Client: The target is a helix-turn-helix conjugative transposon-like domain-containing protein from Negativicutes.

Target sequence: MRKKENAKLRKSKWKRSLLPHEVILAAVRGEEPALRQVLTYYERYITRLASKELYDRYGNLYTCVDHELKTELQNKLIAGVLKFRTM

Starting nanobody, numbered sequentially: EVQLVESGGGLVQPGRSLTLSCAASGFTIDNYEMGWYRQAPGKQRELVAAINYGRTYYADSVKGRFTISRDNAKNSIYLQMNSLRPEDTALYYCALIVFRVVDGSFTRTDYWGQGTQVTVSS

Backbone model:
């Protein structure tokens, strides 16, 4: 059995773990800790969606986070989870 | 300013029906969880029924007898209480639970009405 060796494999597996099914179900039920976990899990994705490419006056491209849009997307995520029909 | 105003309570005989109403103002209810709670004398406040956009919940003691509903046009929720029993006697509260991100922080805010009395007695 490779419980100790799985620790080494976990180091090479640097992408985020999936949300547990139990967390998703609890969030749909409106449980506060689960809603927090869903927001945290999607933080980077939502930030990317709220980002815009802008050019400065010298023509250099940079990325800027639209914080109003990010907040709107976070609140839409909360509303969408709470609207989800279980069963 | 968020306000919740309950109505429809009263004194009724066992086996009869009542409909409670909760009118909300200061926000639109269609995207938030709302519910009915009750508190009998000497007991803790307990959840009776809850509704969000697509889901309902009922306490075991009222399942099959009570129905929660929402009317978005009137910005209101209702509790239809059928087959009332003396143990349903309580002060009934409407509640709104709001989860939002505010200033970058995930927040929960609970709003309560003042309650409406339901008394079931012979």
């Amino acid at each position: 059995m490779r419980k100790k060796e799985n620790a080494k494999l976990r180091k090479s597996k640097w992408k985020r773990s999936l949300l547990p099914h139990e967390v998703i179900l609890a969030a749909v039920r409106g449980e506060e800790p689960a809603l927090r976990q869903v927001l945290t899990y999607y933080e980077r994705y939502i930030t990317r969606l709220a980002s815009k490419e802008l050019y400065d006056r010298y023509g250099n491209l940079y990325t800027c986070v639209d914080h109003e849009l990010k907040t709107e997307l976070q609140n839409k995520l909360i509303a969408g989870v709470l609207k989800f029909r279980t069963m | 300013e968020v306000q919740l105003v309950e109505s429809g309570g009263g004194l009724v005989q066992p086996g009869r029906s009542l409909t409670l109403s909760c009118a909300a103002s200061g926000f639109t209810i269609d995207n938030y969880e709302m519910g009915w709670y009750r508190q009998a004398p000497g007991k803790q406040r307990e959840l009776v029924a809850a509704i969000n956009y697509g889901r309902t919940y009922y306490a075991d003691s009222v399942k099959g007898r009570f129905t929660i509903s929402r009317d978005n046009a009137k910005n209101s929720i209702y509790l239809q209480m059928n087959s009332l029993r003396p143990e349903d006697t309580a002060l009934y509260y409407c509640a709104l639970i709001v989860f939002r991100v505010v200033d970058g922080s995930f927040t929960r805010t609970d709003y309560w009405g003042q309650g409406t009395q339901v008394t079931v007695s012979s």

Consultant: All structures and binding changes here are computed predictions, not measurements.

Client: In the binder's CDR3, Arg100 grazes target Asn75 and Ile78, while Phe106 rests against Glu32, Leu35, Arg36, Leu39 and Ile78. If built, would R100S+F106L beat the starting design?

Consultant: Probably not; it is predicted to fall short. No reliable pose emerges to explain why, and neither mutation can be blamed separately. The start remains the incumbent.

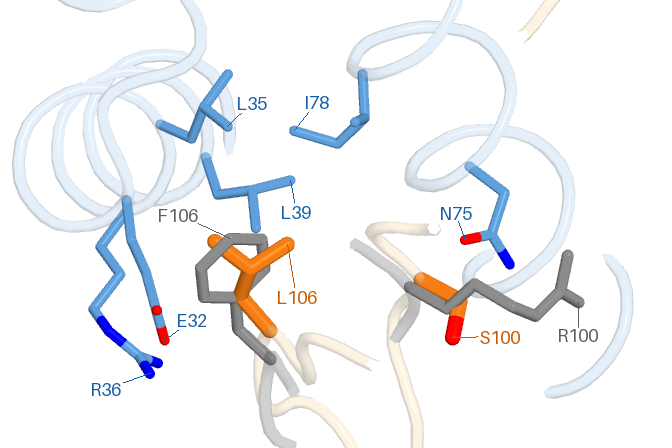
R100S+F106L near target Leu35, Arg36 and Ile78, with old side chains gray, new ones orange and target residues blue. In every panel, a dashed line is a polar contact in that particular model; the text follows the consensus of the predictions, so the two can differ.

Client: Binder Glu33 in CDR1 brushes target Arg29 and Gly30, and Gly54 in CDR2 brushes Arg85. Does E33N+G54D hurt binding?

Consultant: No, it is predicted to help, and both mutations are kept. Asn33 stays peripheral, while Asp54 forms a salt bridge with target Arg85. That pairing may outweigh binder Arg55's lost packing against Arg29.

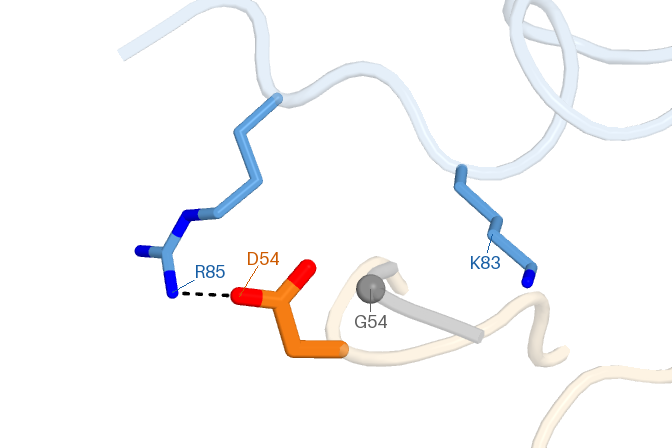
G54D beside target Lys83 and Arg85.

Client: How does N31E+Y57T affect recognition? Binder Asn31 skims target Lys83, and Tyr57 has no lasting contact.

Consultant: Predicted recognition improves, giving a new incumbent. Neither position gains contacts, though binder Arg55 replaces Asn52 in hydrogen bonding to target Leu82's backbone. An acid near Lys83 may add some attraction.

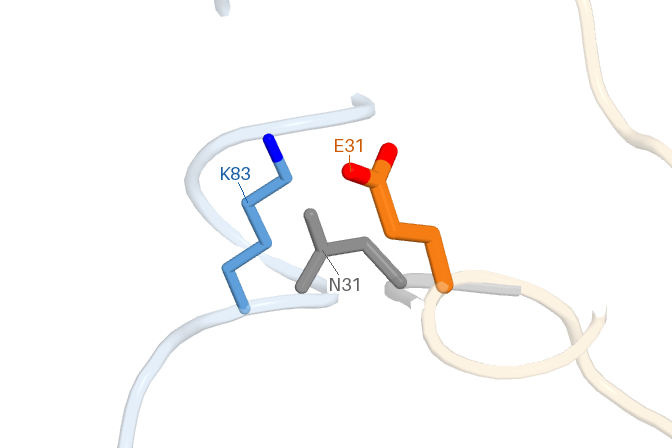
N31E beside target Lys83.

Client: Binder Asn33 grazes target Gly30. Val101 in CDR3 sits against Thr71 and Gln74, its backbone hydrogen bonding to Asn75. Would N33D+V101T beat the incumbent?

Consultant: Probably not; it is predicted to fall far short, without a dependable pose. Threonine resembles valine in shape, so the cost of burying its hydroxyl is one possibility, though Asp33 could also contribute.

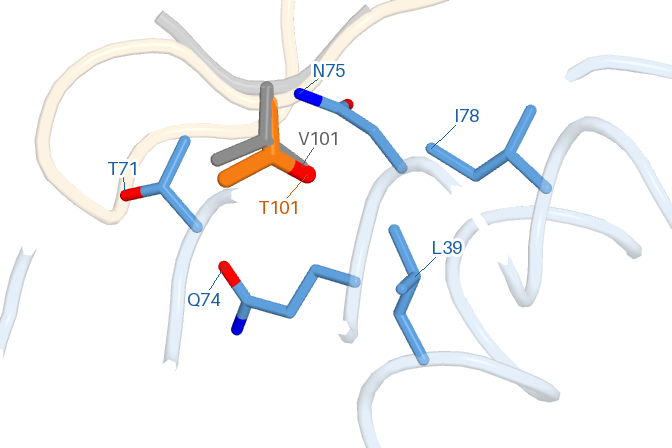
V101T among target Thr71, Gln74 and Asn75.

Client: Does R100V+V101H hurt? It changes that same valine and binder Arg100, which lightly touches target Asn75 and Ile78.

Consultant: Yes, predicted binding drops sharply, and no convincing pose remains. Histidine may be too bulky and polar for valine's place against the target helix.

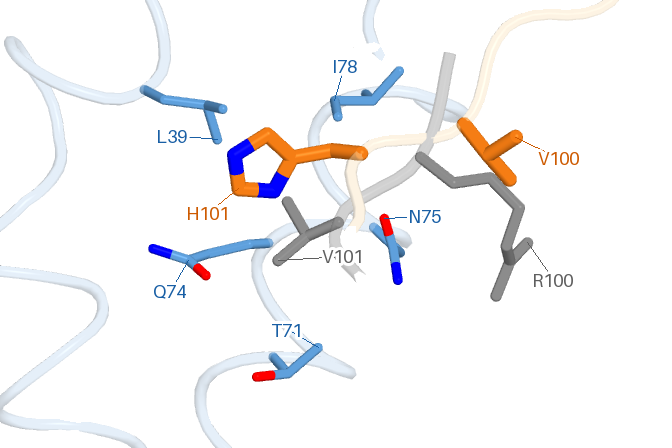
R100V+V101H near target Gln74, Asn75 and Ile78.

Client: Binder Arg55 leans on target Val28 and hydrogen bonds to the backbones of Val28, Leu82 and Phe84; Gly104 skims Thr71. What does R55W+G104T do to recognition?

Consultant: Recognition suffers in the model. Trp55 lies against target Val28 and Arg29 without those bonds, and Thr104 makes no steady contact. Despite small gains elsewhere, an aromatic ring probably cannot replace arginine's several hydrogen bond donors.

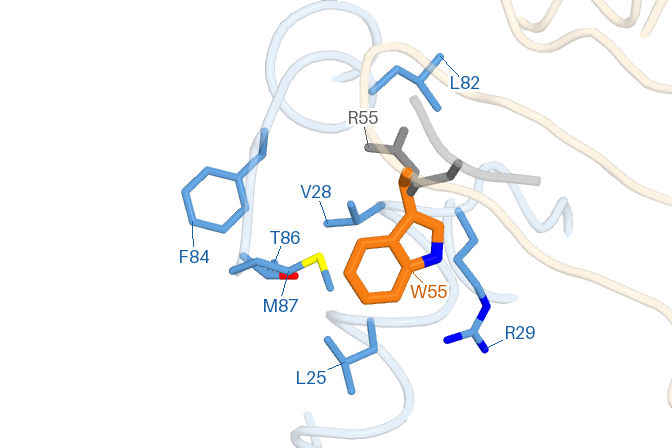
R55W among target Val28, Arg29, Leu82 and Phe84.

Client: Would N33R+R100P outdo the incumbent? Binder Asn33 only brushes target Gly30, as Arg100 does Asn75 and Ile78.

Consultant: Probably not; it is expected to be much worse, with no trustworthy pose. Proline might distort CDR3, or the new arginine might be repelled by target Arg29.

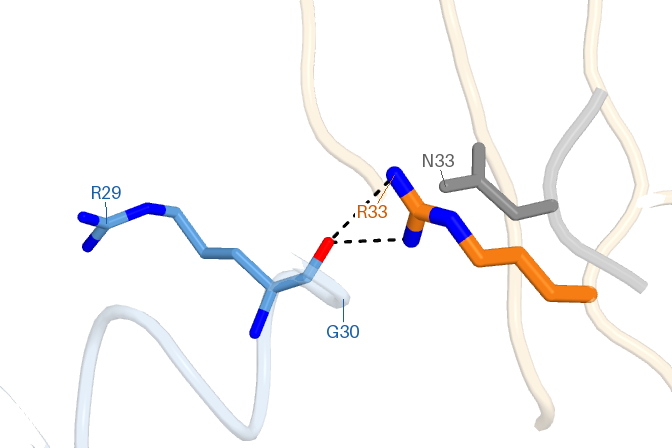
N33R beside target Arg29 and Gly30.

Client: Does R100S+D110N hurt binding? Binder Arg100 has those same glancing contacts, and Asp110 has no steady ones.

Consultant: No, it is predicted to help, and both carry forward. Ser100 still grazes target Asn75 and Ile78. In CDR2, Asn52 regains its bond to Leu82, Arg55 meets Arg29 and Thr57 meets target Glu31, although Tyr53 loses its packing with Leu82. The benefit may be indirect, through how the loops settle.

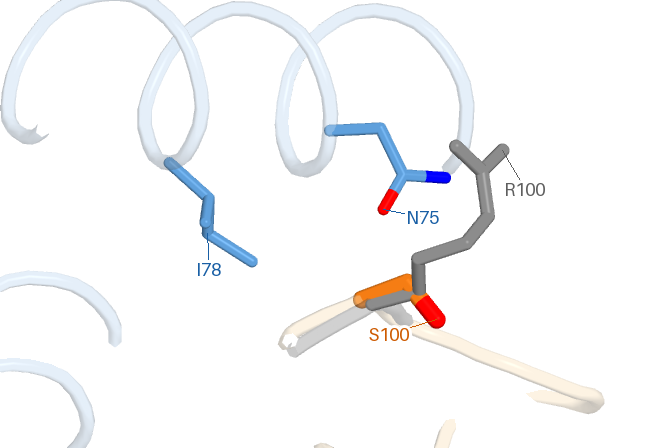
R100S beside target Asn75 and Ile78.

Client: Help me understand the effect of Y53Q+F106L. Binder Tyr53 rests on target Lys83, and Phe106 spans Glu32, Leu35, Arg36, Leu39 and Ile78.

Consultant: Predicted recognition looks essentially the same, so the incumbent stays. Gln53 adds hydrogen bonds to the target backbone at Leu82 and Lys83. Leu106 gives up Glu32 and Leu39 but bonds through its backbone to Arg36, while binder Phe99 and Val101 pack more widely. Gains and losses may cancel.

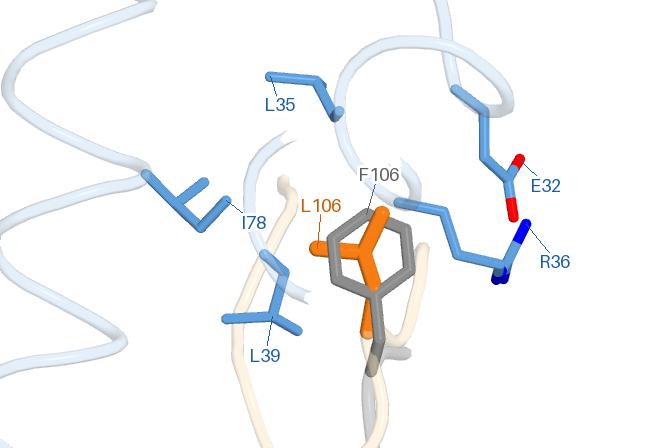
F106L among target Leu35, Arg36, Leu39 and Ile78.

Client: Would I29V+Y53Q beat the incumbent? Binder Ile29 has no stable target contact, and Tyr53 lies against target Lys83.

Consultant: Probably not; they are predicted to be even. Val29 makes no contact either, while Gln53 touches Lys83 and hydrogen bonds to target Arg85, perhaps just compensating for the lost ring.

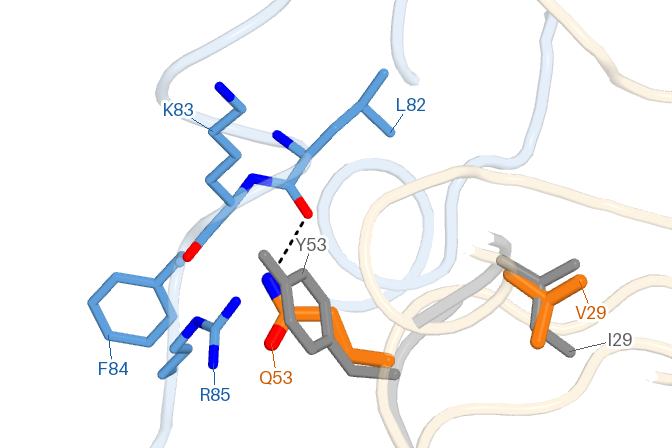
I29V+Y53Q with target Lys83 and Arg85.

Client: Binder Glu31 now forms a salt bridge with target Lys83, and Val101 contacts Thr71, Gln74 and Asn75. Does E31W+V101S hurt?

Consultant: Yes, modelled binding is far worse, with no reliable pose. Tryptophan cannot keep the charge pairing and serine offers less nonpolar surface, so either could be responsible.

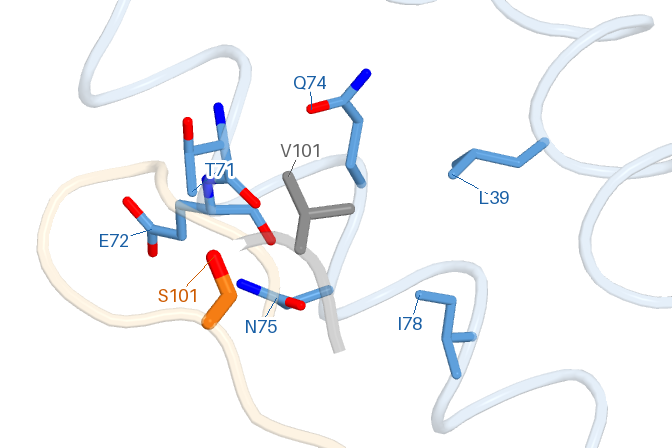
V101S laid onto the incumbent's pose, near target Thr71, Gln74 and Asn75.

Client: How does S100T+F106Y affect recognition? Binder Ser100 skims target Asn75 and Ile78, while Phe106 covers the patch around Leu35, Leu39 and Ile78.

Consultant: Predicted recognition suffers badly, and placement becomes uncertain. Tyrosine's hydroxyl may suit that greasy patch poorly, or threonine's branching may strain the loop.

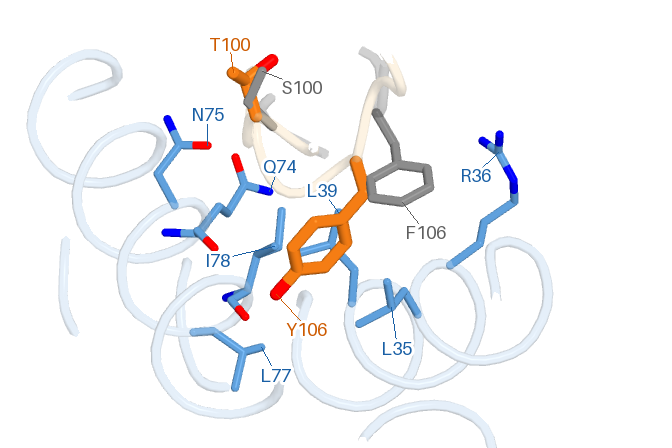
S100T+F106Y overlaid on the incumbent's pose, near target Leu35, Leu39 and Ile78.

Client: Binder Arg55 bonds to the target backbone at Val28 and Phe84, Phe99 presses on Glu32 and Leu35, and Phe106 covers the adjoining patch. Would R55E+F99L+F106P bind better?

Consultant: Probably not; it is predicted to fall far behind, lacking a credible pose. All three are suspects: glutamate cannot donate arginine's hydrogen bonds, leucine covers less surface, and proline constrains the backbone.

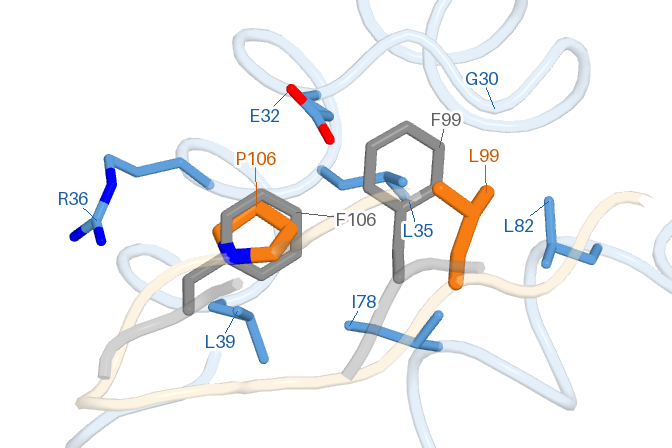
F99L+F106P near target Glu32, Leu35 and Ile78.

Client: Does N52L+V101Q hurt? Binder Asn52 hydrogen bonds to the backbones of target Val28 and Leu82, and Val101 sits against Thr71 and Gln74.

Consultant: Yes, the computed loss is large, and no pose is dependable. Leucine's side chain cannot make those bonds, and glutamine may be too long and polar for valine's place.

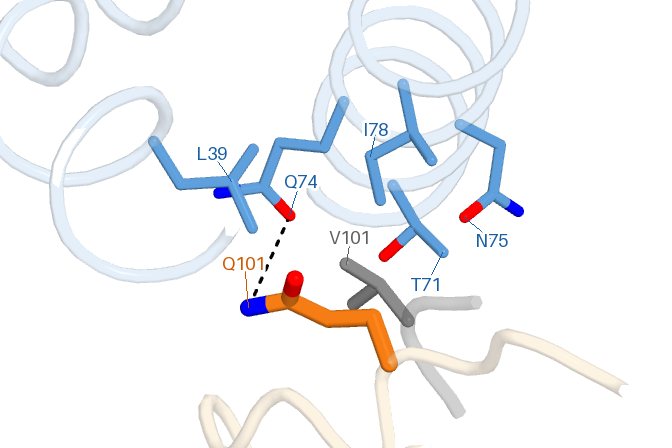
V101Q among target Thr71, Gln74 and Asn75.

Client: Binder Thr57 hydrogen bonds to target Glu31, and Arg108 forms a salt bridge with Glu32. What does T57W+R108I do?

Consultant: Recognition is predicted to suffer greatly, with no settled pose. Both target acids would lose polar partners to hydrophobic replacements, which plausibly explains it.

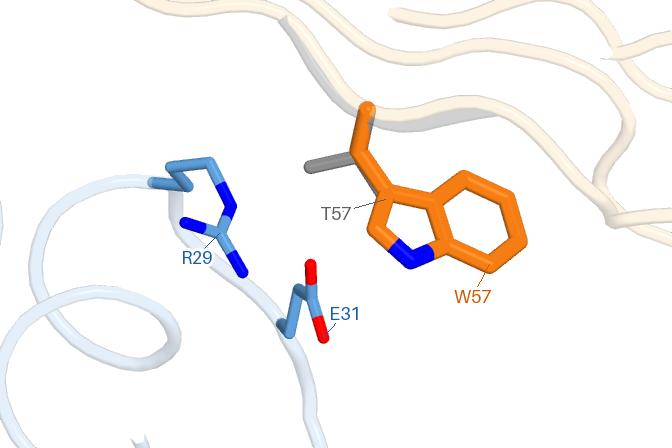
T57W placed on the incumbent's pose, beside target Arg29 and Glu31.

Client: Would Y53Q+F106L+T107I beat the incumbent? Binder Tyr53 rests on target Lys83, Phe106 covers the Leu35 patch, and Thr107 has no steady contact.

Consultant: Most likely, yes; predicted binding improves, and all three are kept. Gln53 hydrogen bonds to target Arg85 and the backbones of Leu82 and Lys83. Leu106 nestles against Leu35, Arg36 and Ile78, while binder Phe99 reaches Leu82 and Val101 reaches Leu39. Since Y53Q+F106L alone only ties, T107I appears to tip the balance. Ile107 makes no stable contact, so it may act through loop shape.

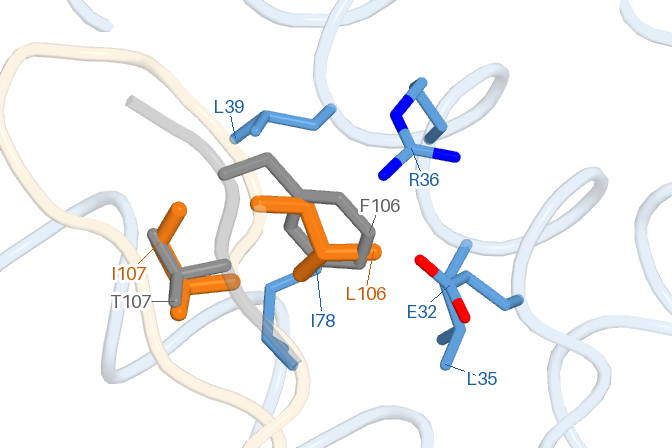
F106L+T107I with target Leu35, Arg36 and Ile78.

Client: Binder Gln53 makes those bonds, Thr57 bonds to target Glu31, and Phe99 contacts Glu32, Leu35 and Leu82. Does Q53L+T57V+F99W hurt?

Consultant: Yes, predicted binding falls steeply. Leu53 and Val57 lose the hydrogen bonds. Trp99 keeps the same partners, but binder Arg108 loses its salt bridge to Glu32, possibly displaced by the larger ring.

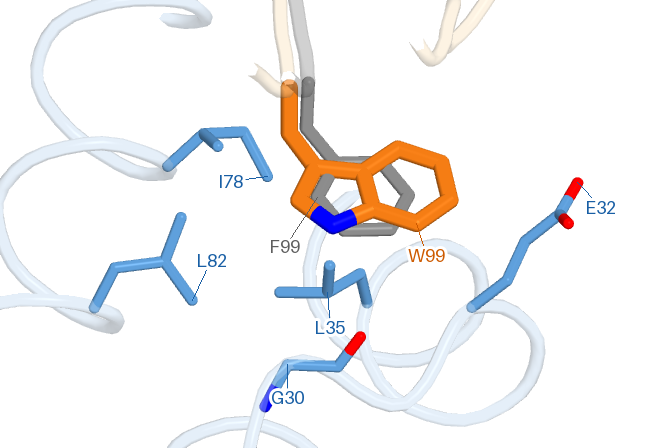
F99W among target Glu32, Leu35 and Leu82.

Client: How does F99H+L106E affect recognition? Binder Phe99 lies on target Glu32, Leu35 and Leu82, and Leu106 on Leu35, Arg36 and Ile78.

Consultant: Modelled recognition suffers severely, leaving no convincing pose. Burying polar or charged groups against this largely hydrophobic surface is probably costly, even with Arg36 nearby.

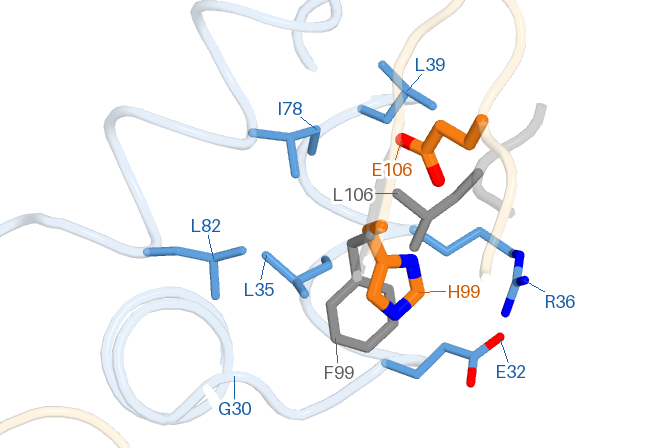
F99H+L106E superimposed on the incumbent's pose, near target Leu35, Arg36 and Leu82.

Client: Binder Asn33 grazes target Gly30, and Thr56 grazes Arg29. Would N33Y+T56D beat the incumbent?

Consultant: Probably not; it is predicted to fall far short. Tyr33 presses against Gly30 and bonds to its backbone, while Asp56 still only brushes Arg29. These contacts do not explain the loss.

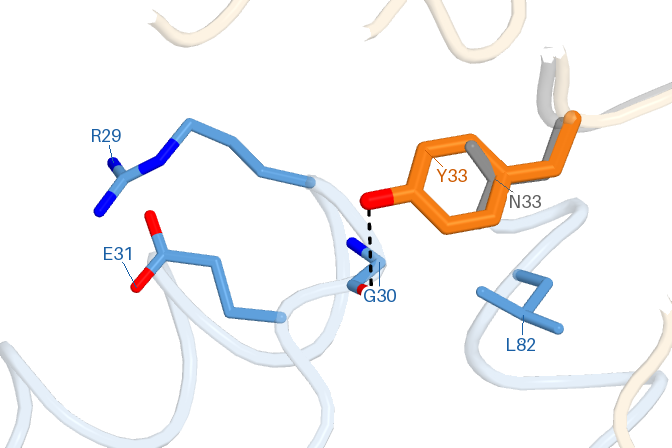
N33Y near target Arg29, Gly30 and Leu82.

Client: Which design comes out best overall?

Consultant: The one carrying N31E+E33N+Y53Q+G54D+Y57T+R100S+F106L+T107I+D110N. It is predicted to bind far better than the start, with moderate confidence in its interface.

Its sequence is: EVQLVESGGGLVQPGRSLTLSCAASGFTIDEYNMGWYRQAPGKQRELVAAINQDRTTYADSVKGRFTISRDNAKNSIYLQMNSLRPEDTALYYCALIVFSVVDGSLIRTNYWGQGTQVTVSS

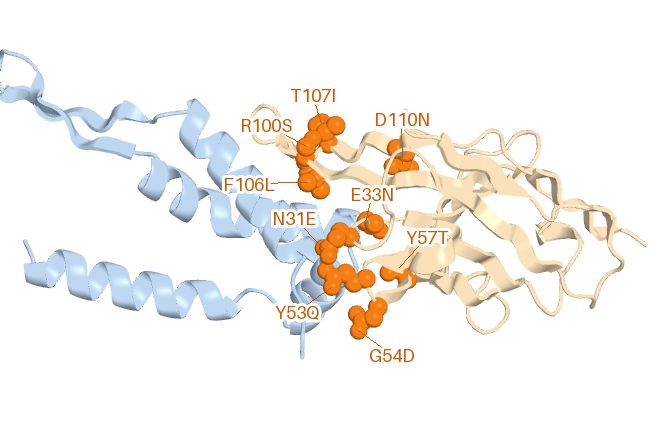
The final complex, with the target pale blue, the binder pale orange and side chains that differ from the start as orange spheres.

Client: What does this target want from a binder?

Consultant: The predictions favor hydrophobic CDR3 side chains against the target helices: Phe99 on Leu35 and Leu82, compact Val101 by Leu39, Gln74 and Asn75, and leucine or phenylalanine at 106 on Leu35 and Ile78. Alongside them, binder Arg108 pairs with target Glu32.

Against the target's loops, they favor hydrogen bond donors. Binder Asn52, Gln53 and Arg55 engage the target backbone at Val28 and from Leu82 to Phe84, while Thr57 bonds to target Glu31. Acids at binder positions 31 and 54 appear to suit target Lys83 and Arg85.

They disfavor polar replacements at binder positions 99, 101 and 106, and hydrophobic replacements for those donors or Arg108. Because the mutations come in combinations, these single-position preferences remain inferences.